# Shaping a minibinder against Glr2425

A tyrosine on one of the strands of Glr2425, a protein from the Terrabacteria group, offers a binder both an aromatic ring to lean against and a hydroxyl to hydrogen-bond with. A 71-residue minibinder meets this site with its second and third helices.

Target sequence: MTLAVGDIVIARFPEQDPQGHEQEGLRPAVVVGNPEALGKPRFAITVVIPLTSYRSQSWVEASPALYPRLKAGEGLLPQESVALLEQIRALDRSRVVRYLGTLTPRQYKALRSGLKRLLSG

Starting binder: QLPEIDVEAYARQINAAVAETGDPAEGLRRVARAVQREKMAQIDSEELTNEWGEEFSKAAEELWERLEAQQ

The two are predicted to dock like this:
Amino acid sequence: MTLAVGDIVIARFPEQDPQGHEQEGLRPAVVVGNPEALGKPRFAITVVIPLTSYRSQSWVEASPALYPRLKAGEGLLPQESVALLEQIRALDRSRVVRYLGTLTPRQYKALRSGLKRLLSG
Amino acid sequence: QLPEIDVEAYARQINAAVAETGDPAEGLRRVARAVQREKMAQIDSEELTNEWGEEFSKAAEELWERLEAQQ
């Protein structure tokens, strides 16, 4: 299954030992990096950001650039969701269960902008 | 107006793609990508496109559950 930046997938996020605040379990995620764009990767890895449901959480409202919202229907999302930019991570491609949809460039813009700020200082 | 969602027509398309690829996830992906490229592109309102996408996402989840049950 070929994945591209802006794709939304359902993936199995592994449990952490010891436990922390990383997202775990079956959840949607946005593909934000394709290692093949930079070379020939040794392993089938994708770079993703997990999504969680938007429920008017105060921490989303307090930090909208860190936690951008995606509307229901965007990328074929079934409900309004929040991207957790700080939880950007690698996942083995085998953890991707299925493709959900793809964000348009306009819909992806907030994630692109936030990731530039997060990763480049 | 909004295109109707014919769940059984999509089920047939997905099953055909699964038969061709041997992979339920790839079969669903192919149909979902075609839907976004073809059906949603015909909707000239972002709000209505999002509403249709939300409804299709519910249908796609039901179709995925059927595929898993066949495993």

On the binder's helix 2, Arg29, Ala32, Arg33 and Gln36 surround that tyrosine, Tyr99. On helix 3, Phe56 and Ser57 cover the target's Leu76, while Glu61 and Trp64 meet its Arg98. Each mutant below is compared with the running best, initially the starting binder. All structures and binding effects are computed estimates, which only experiments could confirm.

## Helix 2 beside Tyr99

Problem: Is Q36H, on the binder's helix 2, an upgrade?

Solution: No, it is a large predicted downgrade. Gln36 rests against the target's Leu76 and Gly101 and hydrogen-bonds to Tyr99 and the Thr102 backbone. With histidine, the binder cannot be placed reliably. Histidine can form hydrogen bonds too, but its rigid ring probably cannot reproduce the geometry of the flexible glutamine.

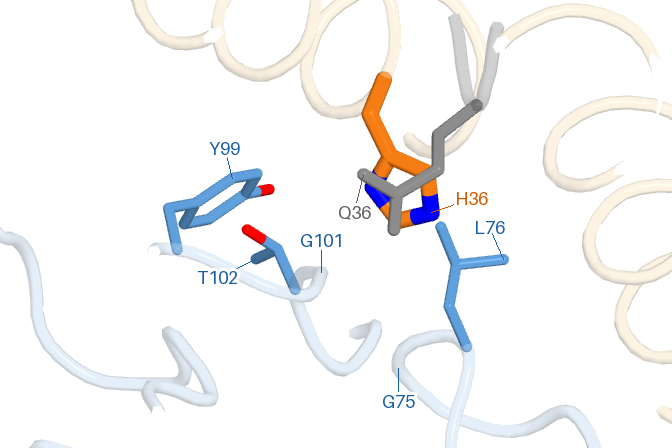
Q36H is shown with the old side chain in gray, the new one in orange, and target residues including Leu76, Tyr99 and Thr102 in blue. Each close-up shows one of several predicted models, with close polar atoms joined by dashes; the text counts only contacts that most of the models share.

Problem: If the R33K mutant were made, one turn back along the helix, would it lose grip on the target?

Solution: No, its grip is predicted to tighten, and it becomes the running best. Lysine keeps both the salt bridge to the target's Asp7 and the contact with Tyr99. Its smaller charged tip may fit more easily, but the contacts alone do not explain the gain.

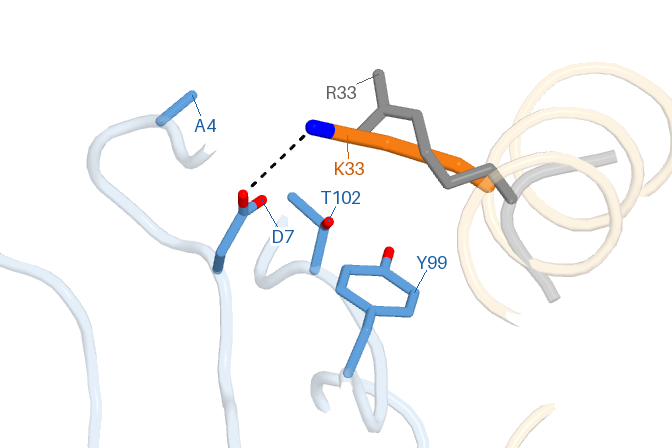
R33K appears beside the target's Ala4, Asp7, Tyr99 and Thr102.

## Helix 3 against Arg98 and Leu76

Problem: Should I expect W64Q, on helix 3, to boost binding?

Solution: No, expect a steep decline. Trp64 lies against the target's Arg98, whereas the glutamine mutant has no dependable bound arrangement. A broad aromatic ring suits arginine's flat, positive end, and a small amide is probably a poor substitute for that surface.

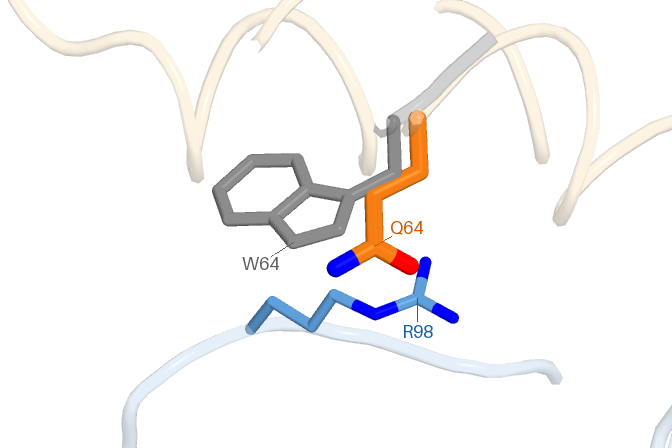
W64Q is overlaid on the earlier design's pose beside the target's Arg98.

Problem: Is S57D, two turns earlier on helix 3, an upgrade?

Solution: No, the prediction is a severe downgrade. Ser57 nestles against the target's Leu76, and with aspartate no convincing complex emerges. The likely cost is pressing a larger, charged group against a hydrophobic side chain.

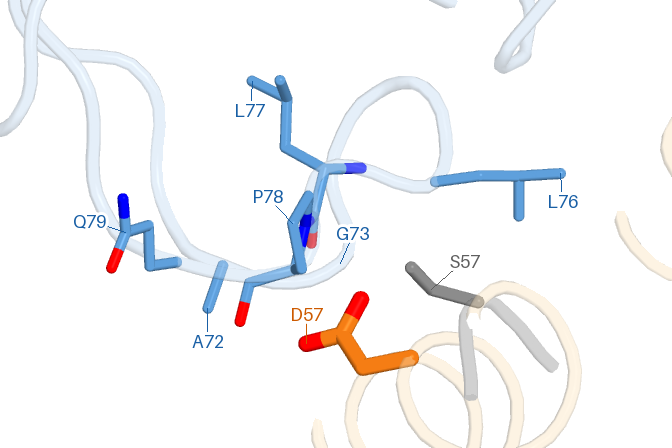
S57D is laid onto the earlier pose near the target's Leu76, Leu77 and Pro78.

## The polar side chains of helix 2

Problem: Would the R29V mutant lose grip on the target?

Solution: Yes, its modelled grip loosens drastically. Arg29 stretches along the target's Met1 and Tyr99, while valine leaves the binder's position uncertain. This short, branched residue probably cannot span the two, and it is also less at home in a helix.

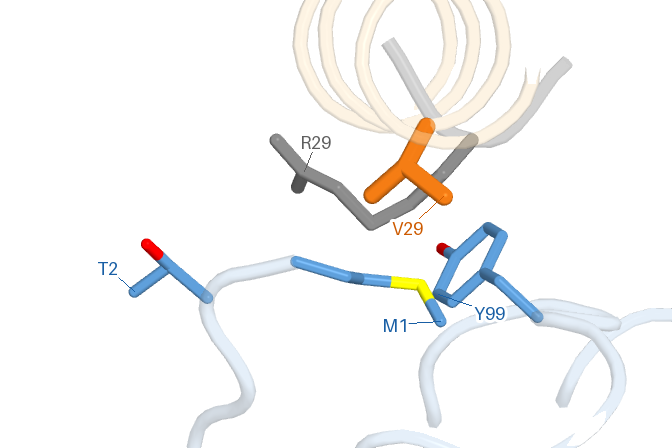
R29V is shown with the target's Met1, Thr2 and Tyr99.

Problem: Should I expect Q36S to boost binding?

Solution: No, expect a sharp drop. Glutamine's links to the target's Tyr99 and Thr102 backbone give way to a complex too uncertain to interpret. Serine is polar but presumably too short to reach both. Taken with histidine, it suggests that polarity alone is insufficient here.

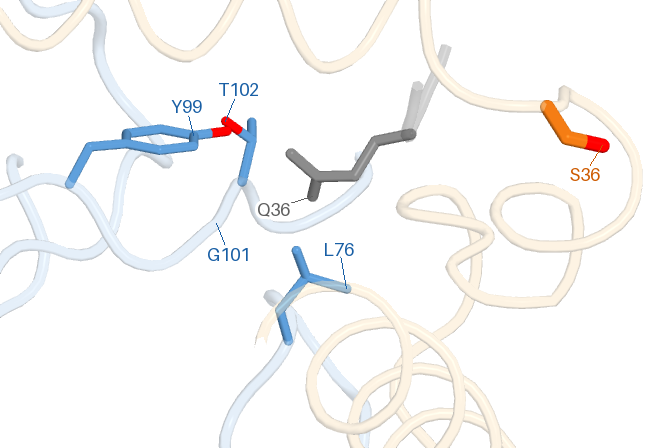
Q36S is superimposed on the earlier pose among the target's Leu76, Tyr99, Gly101 and Thr102.

## Light contacts along both helices

Problem: Is G53T, on helix 3, an upgrade?

Solution: No, it is computed to be a major downgrade. Gly53 only grazes the target's Gly73 and Leu76, yet the threonine mutant finds no clear seat on the target. The absence of a side chain may be what lets the helix approach this loop.

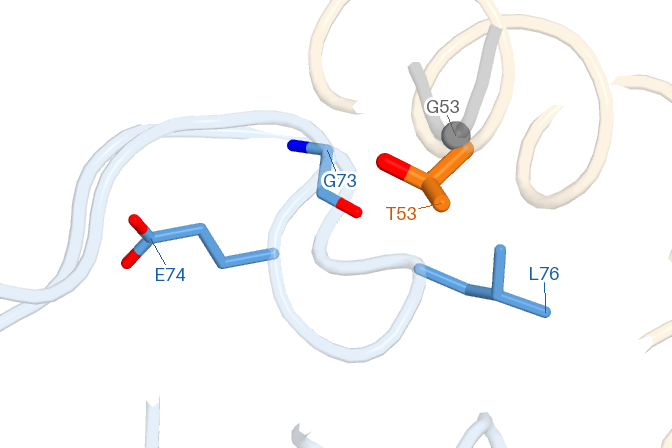
G53T is placed on the earlier pose next to the target's Gly73, Glu74 and Leu76.

Problem: If A25D were made on helix 2, would the binder lose grip?

Solution: Yes, its grip is expected to loosen greatly. Ala25 brushes the target's Met1 and Val97, and with aspartate the docking becomes unreliable. Both neighbours have nonpolar side chains, so a carboxylate would probably shed water with little compensation.

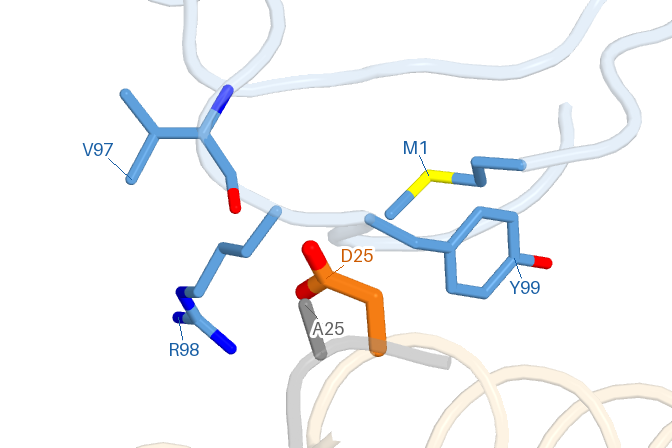
A25D is overlaid on the earlier pose near the target's Met1, Val97, Arg98 and Tyr99.

Problem: Should I expect L28F, also on helix 2, to boost binding?

Solution: Yes, a boost is predicted, and Phe28 joins Lys33 in the running best. Leu28 only skims the target's Arg98 and Tyr99, whereas phenylalanine settles against Tyr99. Elsewhere, the binder's Glu26 gains a hydrogen bond to the backbone of target Thr2, and its Glu54 gains contact with target Gly73. The larger ring plausibly fills spare room and helps seat both helices.

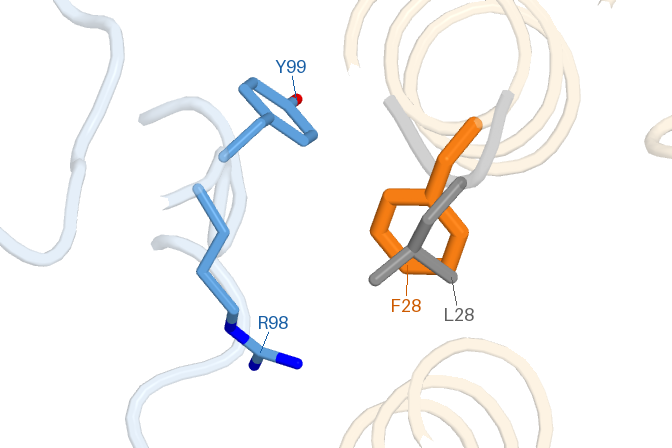
L28F is shown beside the target's Arg98 and Tyr99.

## The Leu76 loop and the periphery

Problem: Is S57W an upgrade?

Solution: No, it is a large downgrade in the prediction. In the running best, Ser57 both touches the target's Leu76 and hydrogen-bonds to its backbone. Tryptophan yields no trustworthy complex. Since aspartate also fares badly, the simplest inference is a tight space suited to a small hydroxyl-bearing residue.

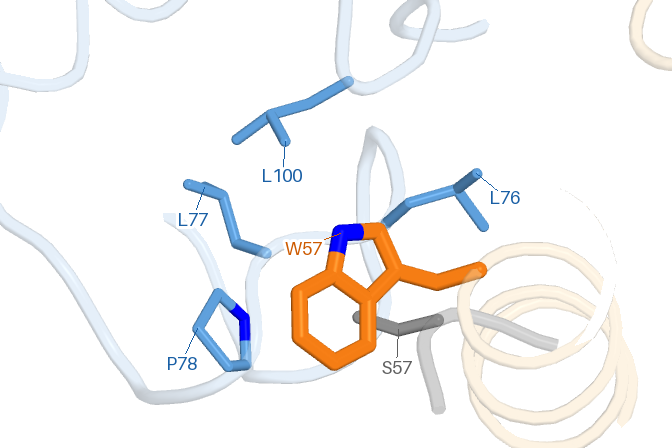
S57W appears with the target's Leu76, Leu77, Pro78 and Leu100.

Problem: Would Q42L, further along helix 2, cost the binder its grip?

Solution: Yes, the predicted grip is far looser. Gln42 has no consistent partner on the target, yet with leucine the binding arrangement is unresolved. The contacts do not explain this, although an effect on the binder's own fold is possible.

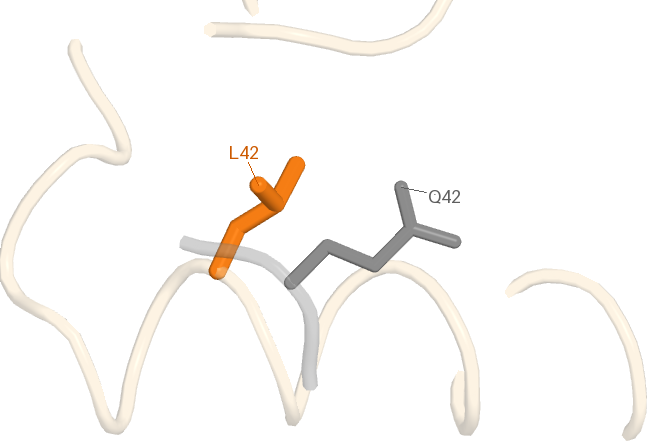
Q42L is laid onto the earlier pose, with no target residue near enough to draw.

## Around Asp7, Thr102 and Arg98

Problem: Should I expect K33R, which restores arginine now that Phe28 is present, to boost binding?

Solution: No, expect a decline, so Lys33 stays. Arginine retains the salt bridge to the target's Asp7 and the contact with Tyr99, but lacks the contact that lysine now makes with Thr102. The binder's Arg29 gains a hydrogen bond to target Thr2, while its Glu54 loses touch with target Gly73. Lysine comes out ahead in both backgrounds, suggesting a subtly better fit for the same charge.

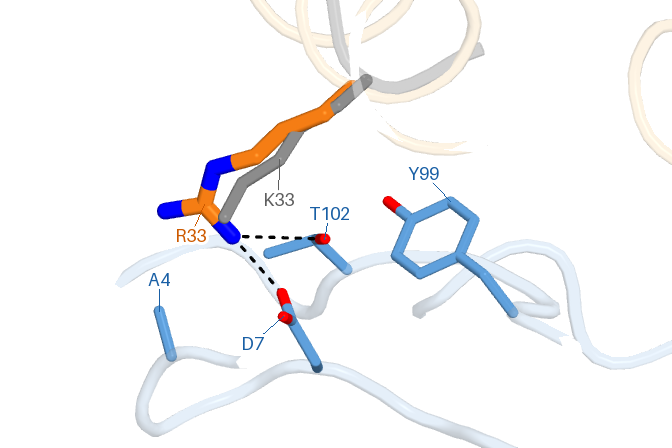
K33R is shown among the target's Ala4, Asp7, Tyr99 and Thr102.

Problem: Is Q36E an upgrade?

Solution: No, it is modelled as a severe downgrade. Glutamate has nearly the shape of glutamine, but the mutant cannot be positioned with any assurance. It adds a charge and removes the amide's hydrogen-bond donor, which may undo the links to the target's Tyr99 and Thr102 backbone. Histidine, serine and glutamate together point to a need for both glutamine's reach and its neutral amide.

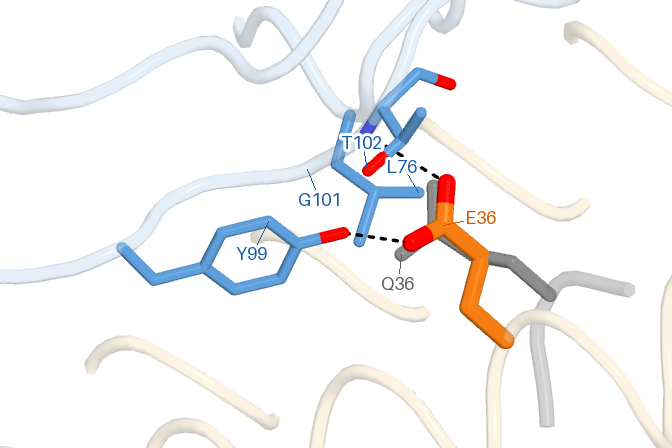
Q36E appears beside the target's Leu76, Tyr99, Gly101 and Thr102.

Problem: If E61K reversed a charge on helix 3, would the binder lose grip?

Solution: No, its predicted grip stays about the same, and the running best keeps Glu61. The salt bridge to the target's Arg98 gives way to a glancing contact, and the binder's Glu54 parts from target Gly73. The bridge apparently adds little, perhaps because water competes for both charges.

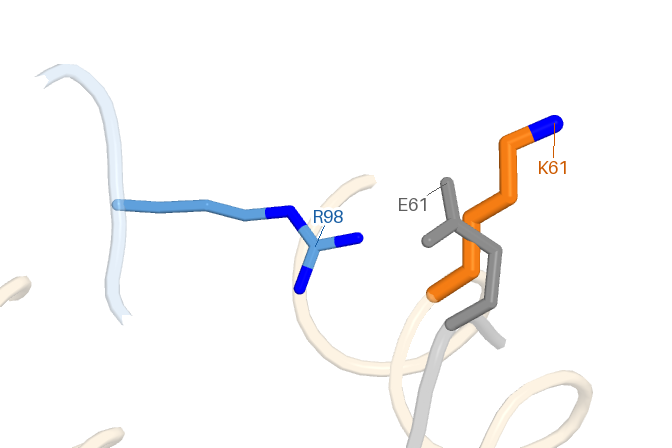
E61K is shown next to the target's Arg98.

## The nonpolar surfaces of Tyr99 and Leu76

Problem: Should I expect F28D to boost binding?

Solution: No, expect a steep fall. Phe28 leans on the target's Tyr99, and aspartate leaves the complex poorly defined. With phenylalanine ahead of leucine and aspartate far behind, this position seems to reward nonpolar surface against the tyrosine ring.

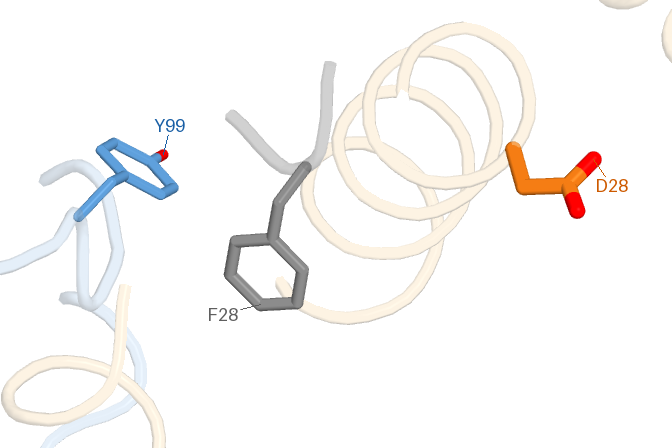
F28D is superimposed on the earlier pose beside the target's Tyr99.

Problem: Is A60L, on helix 3, an upgrade?

Solution: Yes, it is a predicted upgrade and becomes the running best. Ala60 makes no lasting contact with the target, while leucine just reaches its Leu76 and Leu100. The binder's Gln36 shifts its packing from target Gly101 to Thr102, and its Glu54 loses contact with target Gly73. Leucine may help fill a hydrophobic gap, though such light contacts explain the gain only in part.

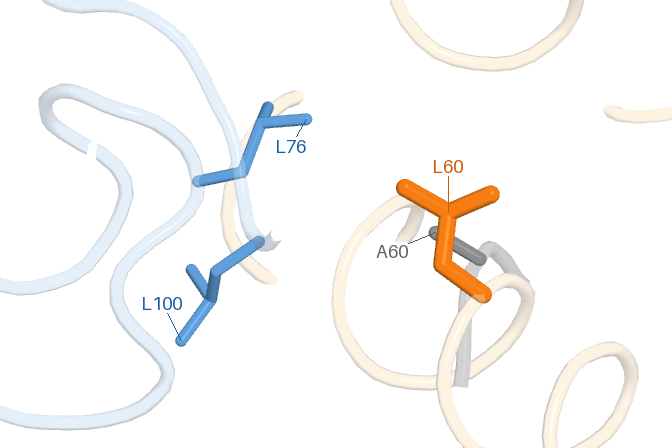
A60L is shown with the target's Leu76 and Leu100.

## The charged edge at Arg106

Problem: Would the E46Y mutant, altered early in helix 3, lose grip on the target?

Solution: Yes, its computed grip loosens, so Glu46 is kept. Glutamate forms a salt bridge with the target's Arg106 but also sits near the like-charged Glu74. Tyrosine removes that repulsion, lies against Arg106 and hydrogen-bonds to it. These benefits apparently do not repay the loss of the charge pair.

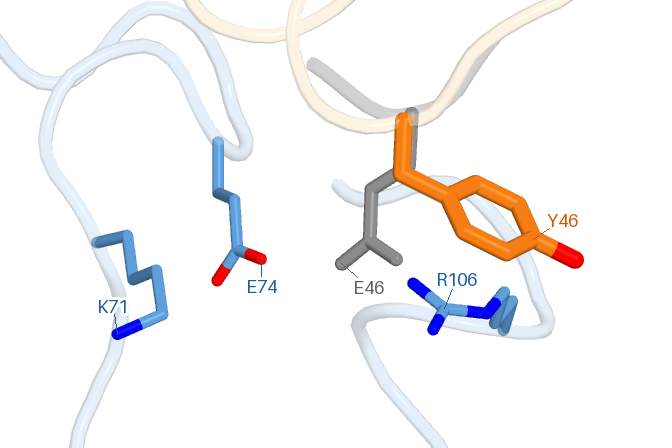
E46Y appears among the target's Lys71, Glu74 and Arg106.

## The interface as a whole

The best design overall carries the replacements L28F, R33K and A60L. It is predicted to bind far better than the starting binder, with a confidently modelled interface.

Final binder: QLPEIDVEAYARQINAAVAETGDPAEGFRRVAKAVQREKMAQIDSEELTNEWGEEFSKALEELWERLEAQQ

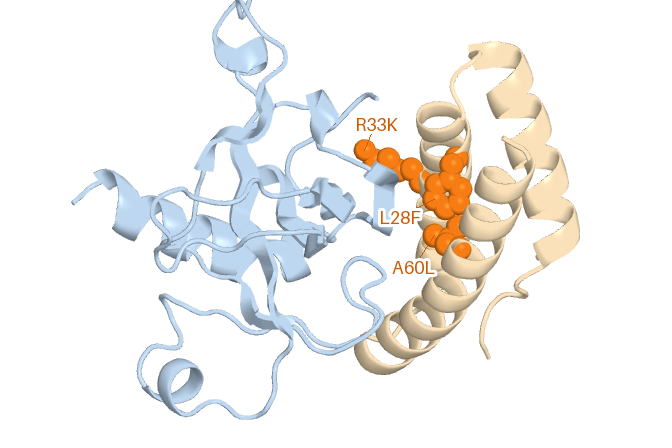
The final complex shows the target in pale blue and the binder in pale orange, with side chains that differ from the start as orange spheres.

The predictions favor a binder that surrounds the target's Tyr99 from helix 2, with an aromatic ring at position 28, a long arginine at 29, lysine at 33 paired with target Asp7, and glutamine at 36 linking the tyrosine to the Thr102 backbone. On helix 3, they favor a small serine at 57 and a leucine at 60 beside target Leu76, tryptophan at 64 against target Arg98, and glutamate at 46 facing target Arg106. The charge at 61 appears to matter little.

They argue against added bulk at binder positions 53 and 57, negative charge at 25, 28, 36 and 57, and shrinking the large side chains at 29 and 64. They also favor glutamine over leucine at 42, even though that position has no steady contact with the target.